# Antibody Fv design against a Streptococcus phage-related protein

Target, a phage-related protein from Streptococcus (residues unprefixed): MHTIYFYKDKHGNQPVLDYMKELASLNSKDSRIKLNKLNDYIELLSQQGTRAGEPYIKHLEAEIWELRPLRDRILFVAWIDGSFVLLHHFVKKTQKTPRREIEKAKRELQDLKERGLKDEE

Starting Fv (chains prefixed H: and L:, each numbered sequentially): VH: QVELVQSGAEVKKPGESLKISCKGSGYNFIFYQIGWVRQAPGKGLEWMGIIWTQDSDTRYSPSFQGQVTISADKSISTAYLQWSSLKASDTAMYYCARPLNIATASVLDYWGQGTLVTVSS VL: DIALTQPASVSGSPGQSITISCTGTSSDVGYLYLVSWYQQHPGKAPKLMIYEVSKRPSGVSNRFSGSKSGNTASLTISGLQAEDEADYYCSSSADSLTSVVFGGGTKLTVL

Predicted complex (target, then binder):
Amino acid sequence: MHTIYFYKDKHGNQPVLDYMKELASLNSKDSRIKLNKLNDYIELLSQQGTRAGEPYIKHLEAEIWELRPLRDRILFVAWIDGSFVLLHHFVKKTQKTPRREIEKAKRELQDLKERGLKDEE
Amino acid sequence: QVELVQSGAEVKKPGESLKISCKGSGYNFIFYQIGWVRQAPGKGLEWMGIIWTQDSDTRYSPSFQGQVTISADKSISTAYLQWSSLKASDTAMYYCARPLNIATASVLDYWGQGTLVTVSS
Amino acid sequence: DIALTQPASVSGSPGQSITISCTGTSSDVGYLYLVSWYQQHPGKAPKLMIYEVSKRPSGVSNRFSGSKSGNTASLTISGLQAEDEADYYCSSSADSLTSVVFGGGTKLTVL
């Protein structure tokens, strides 16, 4: 089993965890479906790592990977001791992952490398 | 094999403080909420609140807001329920529980064995 | 105001089928599709028997089934056995997926 962490930026924002809390704050059919799929795919990553492969997980470039639950995309990286860090989410609008999302993930990874998995702002 | 192990029974006097614990094992602790449920002697189940174990974001039932403190120490996979000043009416069995998944908090699949708290003069 | 109403008690003889109801207020109807049922024997933690109205967890007998109609969910126990004597609680989400409401509980007696 691989440990999964949520990225926390220097301002205290947790892009993936905050999204999951937003979905959980609603009680609609749509929010339940999205949250269930997020949970299922993150558990799959924890159990199988990147070996789960497509259609669940896709390598994008360099260190950046993508979870693919429904129309949501979660960008993540492998981390220390076989762990993974979930960086941020976006909603798929095109067949290709937008360049800006990949570049954002690279900036998040750089911040992670500089600060580690700290709970501070 | 998900397991929740609670601290032992407590006998206290009114006005005393108390902190009881719930240790989770066999799963990715920081991914799941931990909920607390009260059951007064001969009474039904009462929802107290939950904590997001990654960042200690805590949500209370209105009946328990300001009456107890829910907390967690993710470094030891442990959640806590705490009173600063016990009352006789706090006499009850207290359960911790983990949801089946994050999307269905009302689906409590794993339960601790319970901690009996007795508050009497 | 969100509430789940259960009968205080039900009884049956071994081999019979019994049904326990769980009725929400009109404000609860929209999320009764997340109804769960718990069995609790004296001195024990509750055990999840049914979730999402009708799904059974692994290890729960197919004698336990769930359904709903309108704002009422039902737990049905067929082939009643002595060990089914316990308290049964329904639950649902309230105004969010992290808010929980329990019914008042139903004591099942096996005669």
């Amino acid at each position: 089993m691989h440990t999964i962490y949520f990225y926390k930026d220097k301002h205290g924002n947790q892009p993936v965890l905050d999204y999951m809390k937003e979905l959980a704050s609603l009680n609609s059919k749509d929010s339940r479906i999205k949250l269930n799929k997020l949970n299922d795919y993150i558990e799959l990553l924890s159990q199988q790592g990147t070996r789960a492969g497509e259609p669940y997980i896709k390598h994008l470039e360099a260190e950046i990977w993508e979870l693919r639950p429904l129309r949501d995309r979660i960008l993540f990286v492998a981390w220390i001791d076989g762990s993974f860090v979930l960086l941020h989410h976006f909603v798929k609008k095109t067949q290709k992952t937008p360049r800006r999302e990949i570049e954002k993930a690279k900036r998040e990874l750089q911040d992670l490398k500089e600060r580690g998995l700290k709970d501070e702002e | 094999q998900v397991e929740l192990v609670q601290s032992g029974a407590e006998v206290k006097k009114p006005g005393e403080s108390l902190k009881i614990s719930c240790k989770g094992s066999g799963y990715n602790f920081i991914f799941y909420q931990i909920g607390w449920v009260r059951q007064a002697p001969g009474k039904g189940l009462e929802w107290m609140g939950i904590i997001w174990t990654q960042d200690s974001d805590t949500r209370y039932s209105p009946s328990f807001q300001g009456q107890v403190t829910i907390s967690a120490d993710k470094s030891i996979s442990t959640a806590y329920l705490q009173w600063s000043s016990l009352k006789a009416s706090d006499t009850a069995m207290y359960y911790c529980a983990r949801p089946l998944n994050i999307a269905t908090a009302s689906v409590l699949d794993y339960w601790g064995q319970g901690t009996l708290v007795t508050v009497s003069s | 105001d969100i509430a789940l109403t259960q009968p205080a008690s039900v009884s049956g003889s071994p081999g019979q089928s019994i049904t326990i109801s769980c009725t929400g207020t009109s404000s609860d109807v929209g999320y009764l599709y997340l109804v769960s049922w718990y069995q609790q024997h004296p001195g024990k933690a509750p055990k999840l028997m049914i979730y999402e109205v009708s799904k059974r967890p692994s290890g729960v007998s197919n004698r336990f089934s769930g359904s709903k109609s309108g704002n009422t969910a039902s737990l049905t126990i067929s082939g009643l056995q002595a060990e089914d004597e316990a308290d049964y609680y329904c639950s649902s989400s309230a105004d969010s997926l992290t808010s929980v409401v329990f019914g008042g509980g139903t004591k099942l007696t096996v005669l």

Every structure and binding effect here comes from computation, not experiment.

## The Lys21 helix and the N-terminal strand

Variant 1 changes H:tyrosine 32 and H:aspartate 55 to phenylalanine, and H:threonine 104 and L:leucine 97 to isoleucine. H:Tyr32 hydrogen-bonds to Glu43, H:Asp55 bonds to Gln14 and Lys21, L:Leu97 contacts Ala24 and Arg32, and H:Thr104 has no stable partner. Predicted affinity goes down sharply. Both isoleucines reach Ala24, but the pose shifts and both salt bridges to Lys21 disappear. Hydrophobic contact probably cannot repay the lost polar bonds.

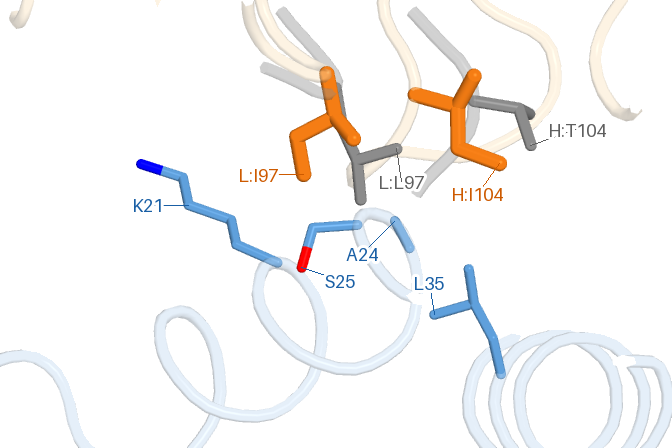
L:leucine 97 and H:threonine 104 to isoleucine, with old side chains gray, new ones orange, and target Lys21, Ala24, Ser25 and Leu35 blue. These views use one predicted model apiece and draw its polar contacts as dashes; the text follows the consensus of the predictions, so the two can differ.

Variant 2 changes H:asparagine 28, which grazes the target's N-terminus, to phenylalanine, and L:tyrosine 31, near Asn27, to arginine. Computed affinity after these replacements is reduced. H:Phe28 lies against Thr3 and Ile4 while H:Phe31 loses Ile4, suggesting competition between the rings. L:Arg31 finds no lasting partner.

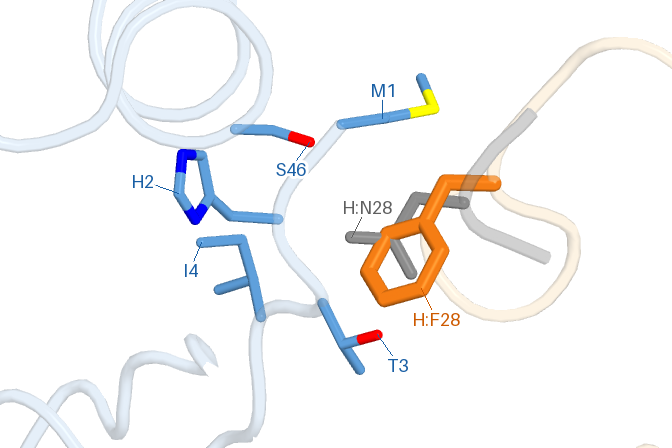
H:asparagine 28 to phenylalanine, beside Thr3 and Ile4.

Variant 3 changes the same H:asparagine 28 to serine, and H:phenylalanine 31, which rests on Ile4, Phe6 and Ile42, to leucine. It is predicted to bind more tightly and becomes the best design so far. H:Leu31 keeps those partners, H:Ser28 skims Min-chain neighbour Met1, and H:Tyr32 settles against Glu43. Smaller side chains may seat the loop better, though neither replacement is tested alone.

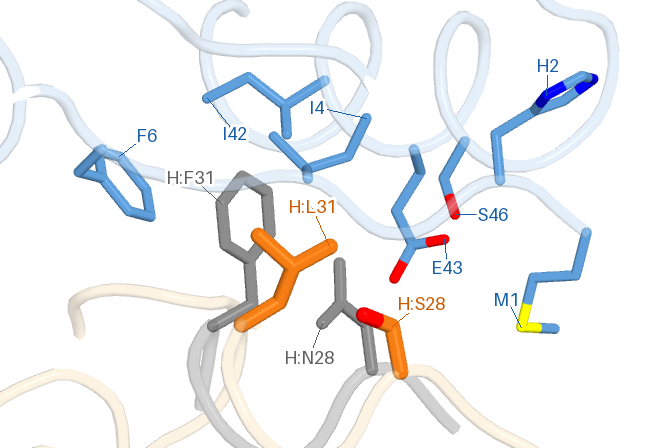
H:phenylalanine 31 to leucine and H:asparagine 28 to serine, beside Met1, Ile4, Phe6 and Ile42.

## The Phe6 patch and the Ala24 rim

Variant 4 changes H:glutamine 54 to phenylalanine, H:threonine 104 to valine, L:aspartate 95 to phenylalanine and L:threonine 98 to methionine. H:Gln54 rests on Phe6 and Leu17; the others only brush the target. For predicted binding, the combination is detrimental. H:Phe54 adds Tyr5, H:Val104 reaches Arg32 and L:Met98 meets Ala24, so the contacts do not explain the decline.

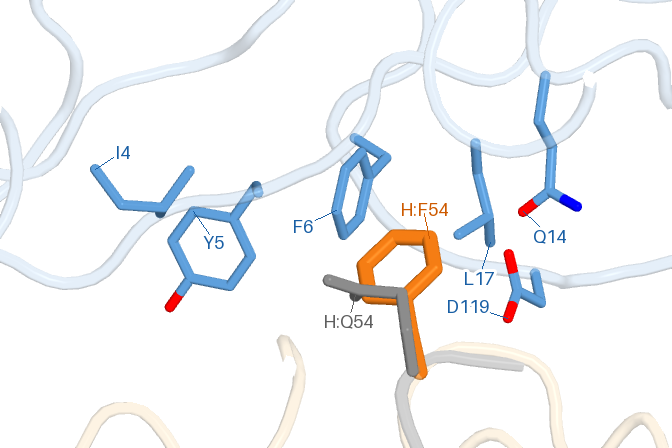
H:glutamine 54 to phenylalanine, beside Tyr5, Phe6 and Leu17.

Variant 5 changes H:glycine 26, near Met1, and L:serine 96, against Ser25, to valine. Modelled binding is far worse than that of the best design so far. H:Val26 makes no stable contact, L:Val96 moves onto Ala24, and L:Leu97 loses its backbone bond there. Branched side chains may distort these loops.

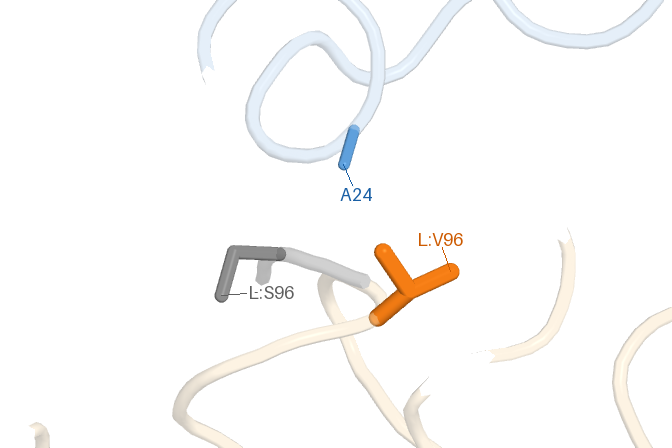
L:serine 96 to valine, beside Ala24.

Variant 6 changes H:isoleucine 30 to threonine, H:glutamine 54 to tryptophan, H:leucine 100 to lysine and L:glycine 30 to arginine. H:Ile30 contacts Tyr5 and H:Gln54 contacts Phe6 and Leu17; the others touch little or nothing. Predicted affinity goes up, and all four are carried forward. H:Trp54 spans Tyr5, Phe6, Leu17 and Leu117 and hydrogen-bonds to Gln14 and the Phe6 backbone, while H:Ser28 bonds to the Ile4 backbone. The other new residues only graze the target, so the indole, a broad ring with a hydrogen-bond donor, is a plausible but unisolated contributor.

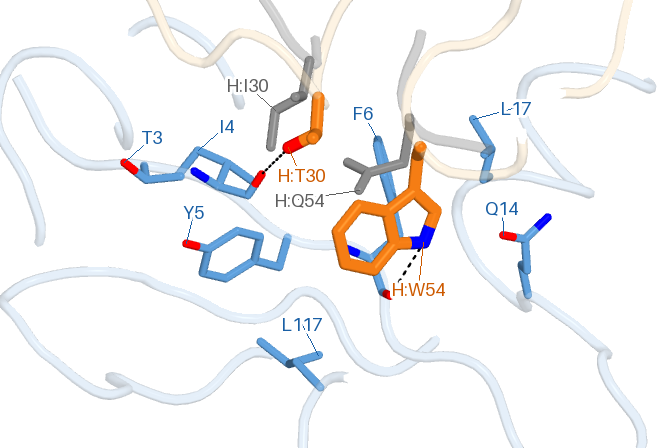
H:glutamine 54 to tryptophan and H:isoleucine 30 to threonine, beside Tyr5, Phe6, Gln14, Leu17 and Leu117.

Variant 7 changes that H:tryptophan 54 to arginine, H:lysine 100 to arginine, H:asparagine 101 to leucine and H:alanine 103 to valine. H:Lys100 skims Asn39, H:Asn101 hydrogen-bonds to Asn36 and Asn39, and H:Ala103 contacts Met20. Expected affinity afterwards is essentially unchanged. H:Arg54 gives up the ring packing and approaches the like-charged Lys21, but H:Leu101 and H:Val103 both gain Leu35. Gains and losses may cancel.

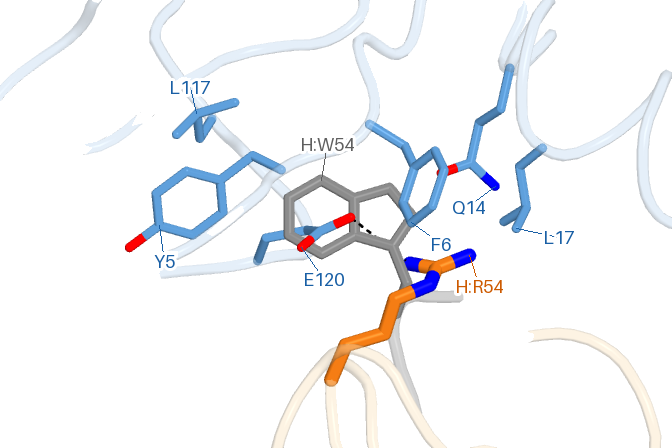
H:tryptophan 54 to arginine, beside Phe6, Gln14 and Leu17.

## The Ile42 surface and the polar site at Gln14 and Lys21

Variant 8 changes H:leucine 31, on Ile4, Phe6 and Ile42, to phenylalanine, and H:aspartate 55, bonded to Gln14 and Lys21, to asparagine. It is predicted to bind far more loosely. No reliable pose emerges. The starting design accommodates H:Phe31, which casts suspicion on removing the charge opposite Lys21.

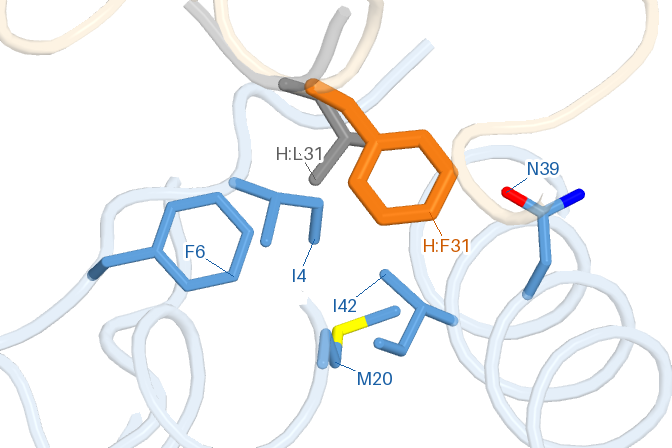
H:leucine 31 to phenylalanine, beside Ile4, Phe6 and Ile42.

Variant 9 changes H:threonine 30 to tyrosine, H:leucine 31 to tryptophan, H:isoleucine 102 to methionine and H:alanine 103 to isoleucine. Together the old residues cover Ile4, Phe6, Met20, Asn39 and Ile42. For computed binding, this is strongly detrimental. Their packing largely survives, but H:Ser28 and H:Trp54 lose their bonds to the target backbone, as if the added bulk lifts them off the strand.

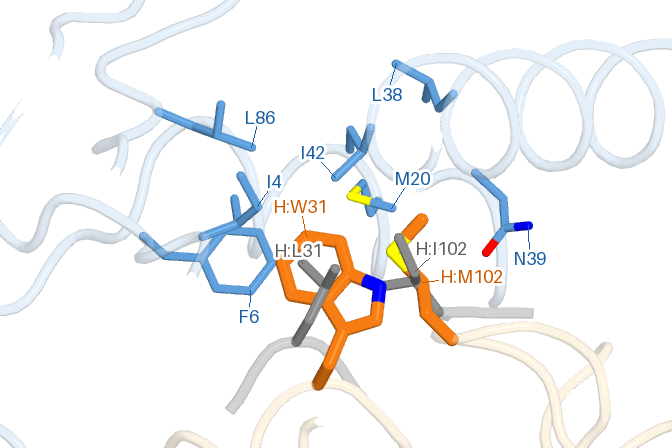
H:isoleucine 102 to methionine and H:leucine 31 to tryptophan, beside Phe6, Met20, Asn39 and Ile42.

Variant 10 changes H:aspartate 57, salt-bridged to Lys21, to proline, and L:serine 96, near Ala24 and Ser25, to alanine. Predicted binding is much worse than that of the best design so far. L:Ala96 rests on Ser25, but the bridge and both strand hydrogen bonds vanish. Proline removes a charge and probably also bends the loop.

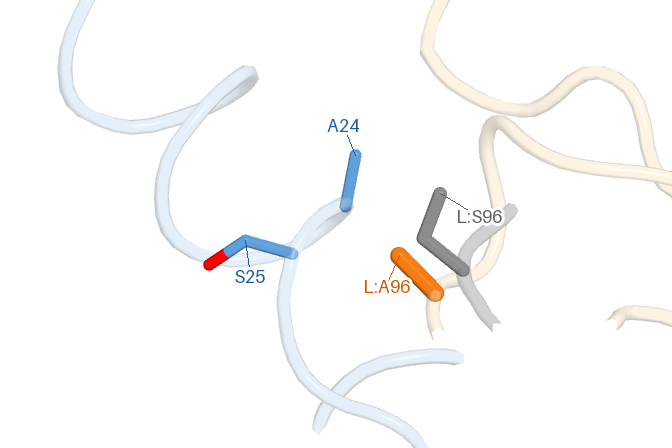
L:serine 96 to alanine, beside Ala24 and Ser25.

Variant 11 changes H:aspartate 55, the other Lys21 partner, to tyrosine, and L:leucine 97, on Ala24, Asn27 and Arg32, to tryptophan. Predicted affinity falls steeply. H:Tyr55 takes over the bonds from H:Trp54 to Phe6 and Gln14, and L:Trp97 lies on Ala24 and Ser25. The missing salt bridge and competing rings are likely costs.

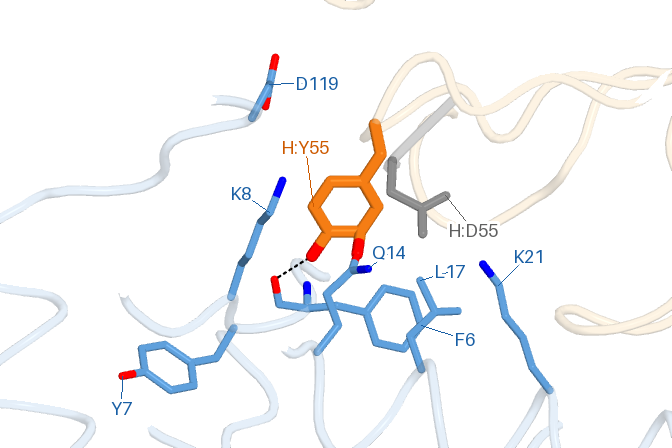
H:aspartate 55 to tyrosine, beside Phe6, Lys8, Gln14 and Lys21.

Variant 12 changes H:tryptophan 54 to glutamine, H:alanine 103 to valine, L:tyrosine 31 to arginine and L:leucine 97 to glycine. L:Tyr31 has no stable partner; the others contact the Phe6 patch, Met20 and the Ala24 rim, respectively. Modelled affinity afterwards is reduced. H:Val103 adds Lys21 and Leu35, but H:Gln54 covers less, L:Gly97 disengages and H:Asp55 loses its salt bridge, losses that apparently dominate.

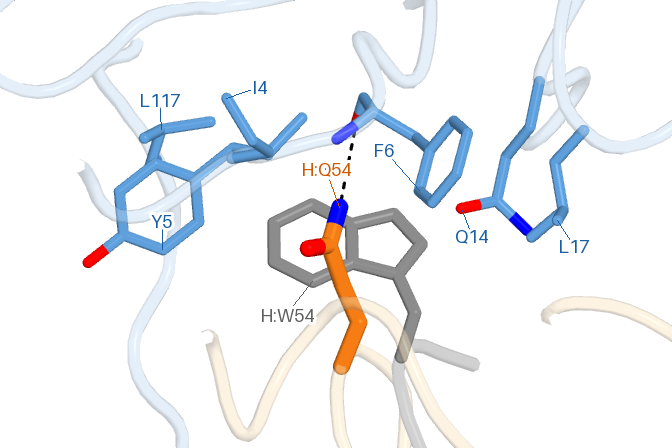
H:tryptophan 54 to glutamine, beside Tyr5, Phe6, Leu17 and Leu117.

## The strand edge and the Asn39 helix

Variant 13 changes H:tyrosine 27 to phenylalanine, H:serine 28 to arginine, L:tyrosine 33 to phenylalanine and L:threonine 98 to glycine. H:Ser28 bonds to the Ile4 backbone; the others brush Met1, Arg32 and Ala24. The binder is expected to be far looser and cannot be placed with confidence. Arginine may be too long for the strand edge, but there are no contacts to confirm this.

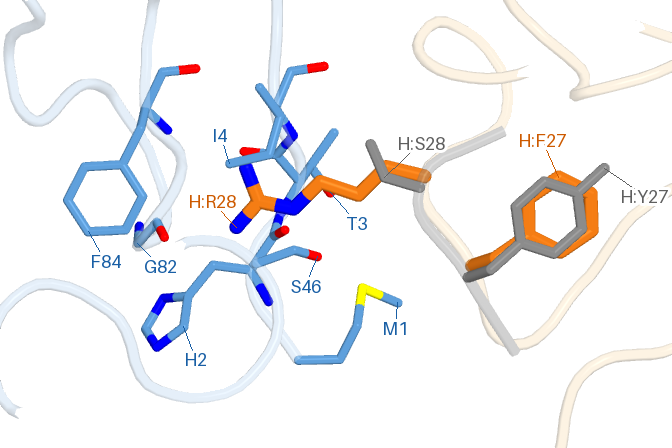
H:serine 28 to arginine and H:tyrosine 27 to phenylalanine, beside Met1, Thr3 and Ile4.

Variant 14 changes H:tyrosine 32, bonded to Glu43, to isoleucine, and H:asparagine 101, bonded to Asn36 and Asn39, to threonine. For predicted binding, the pair is highly detrimental. H:Thr101 retains only packing against Asn39, H:Ile32 meets Phe6, and H:Phe29 replaces H:Leu31 on Ile4 and Ile42. The tyrosine's bond may keep this loop in register.

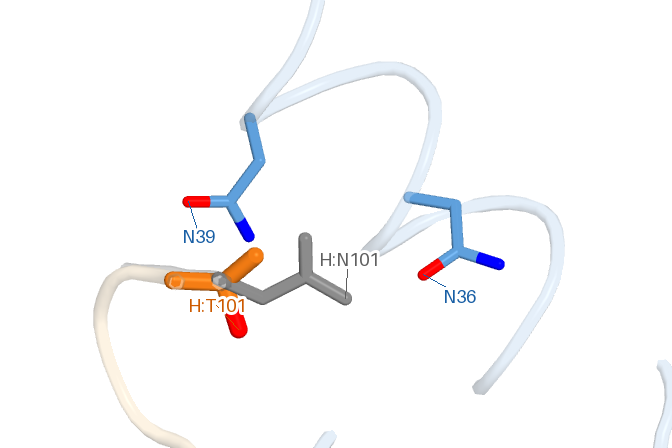
H:asparagine 101 to threonine, beside Asn36 and Asn39.

Variant 15 changes H:serine 28 to phenylalanine, H:tryptophan 54 to glutamine, H:asparagine 101 to threonine and L:leucine 97 to glycine. Their hydrogen-bond partners include Ile4, Phe6, Asn39 and Ala24, respectively. Computed binding is far worse than that of the best design so far. All those bonds disappear, and H:Phe28 lying along the target's N-terminus seems poor compensation.

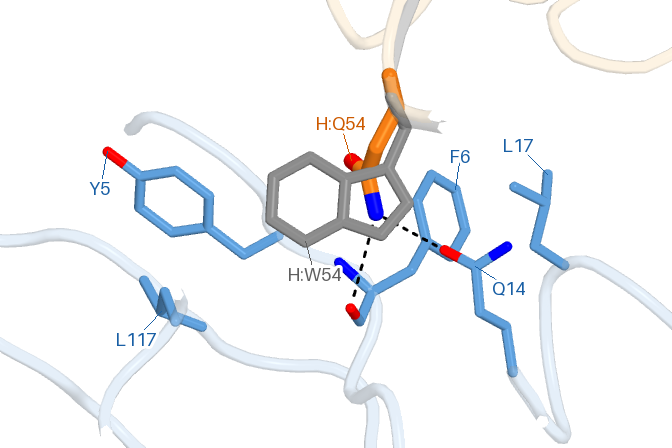
H:tryptophan 54 to glutamine, beside Phe6, Gln14 and Leu17.

Variant 16 changes H:alanine 103, on Met20, to leucine, and L:aspartate 95, near Asn27, to glutamine. Predicted affinity goes down. H:Leu103 adds Lys21, Ala24 and Leu35, while L:Gln95 stays peripheral. These contacts leave the drop unexplained.

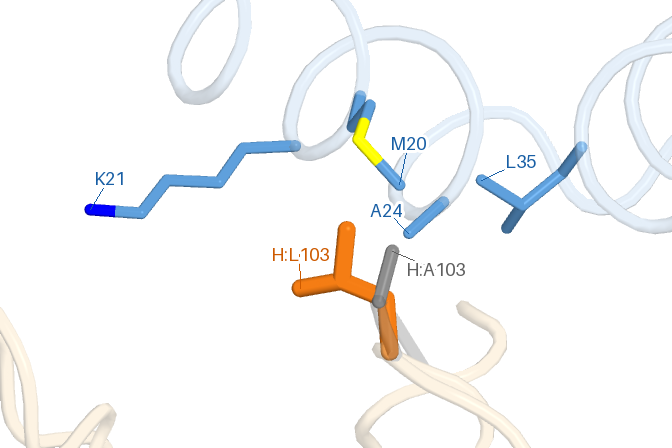
H:alanine 103 to leucine, beside Met20, Lys21, Ala24 and Leu35.

Variant 17 changes H:asparagine 101, bonded to Asn36 and Asn39, to valine, and L:leucine 97, backbone-bonded to Ala24, to asparagine. Predicted affinity afterwards is improved, and both replacements are kept. Those hydrogen bonds go, but H:Val101 sits against Leu35 and Asn39, and L:Asn97 against Ala24. A compact hydrophobe may suit Leu35 and a polar residue the rim, though their effects are not separated.

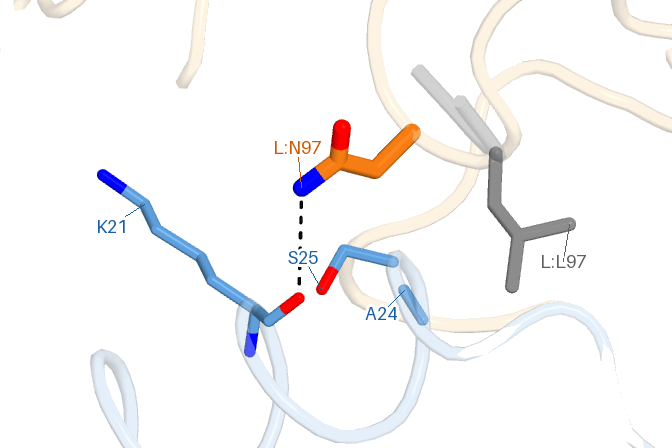
L:leucine 97 to asparagine, beside Lys21, Ala24 and Ser25.

## The interface as a whole

The best design overall accumulates variants 3, 6 and 17 and is predicted to bind far better than the start, in a confidently modelled pose: VH: QVELVQSGAEVKKPGESLKISCKGSGYSFTLYQIGWVRQAPGKGLEWMGIIWTWDSDTRYSPSFQGQVTISADKSISTAYLQWSSLKASDTAMYYCARPKVIATASVLDYWGQGTLVTVSS VL: DIALTQPASVSGSPGQSITISCTGTSSDVRYLYLVSWYQQHPGKAPKLMIYEVSKRPSGVSNRFSGSKSGNTASLTISGLQAEDEADYYCSSSADSNTSVVFGGGTKLTVL

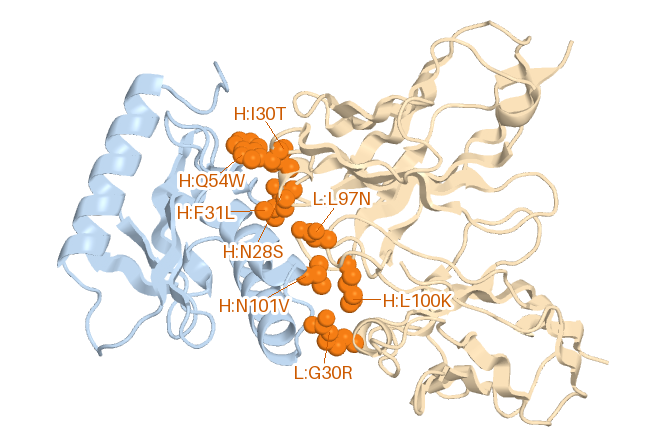
The final complex, with the target pale blue, the binder pale orange and side chains that differ from the start as orange spheres.

Along the target's N-terminal strand, the predictions favor small hydroxyl residues, H:Ser28 and H:Thr30, bonding to the Ile4 backbone, a medium hydrophobe, H:Leu31, among Ile4, Phe6 and Ile42, and H:Trp54 across the Phe6 patch. On the helices, they favor aliphatic H:Val101, H:Ile102 and H:Ala103 around Met20, Leu35 and Asn39, H:Tyr32 bonding to Glu43, and acidic H:Asp55 and H:Asp57 facing Lys21. The light chain needs only modest contact with Ala24 and Arg32, and its backbone bond to Ala24 appears dispensable.

Because replacements come in groups, each preference is an inference. The predictions argue against removing either aspartate or H:Tyr32, placing bulk at H:Ser28, and enlarging hydrophobic side chains merely to add contacts.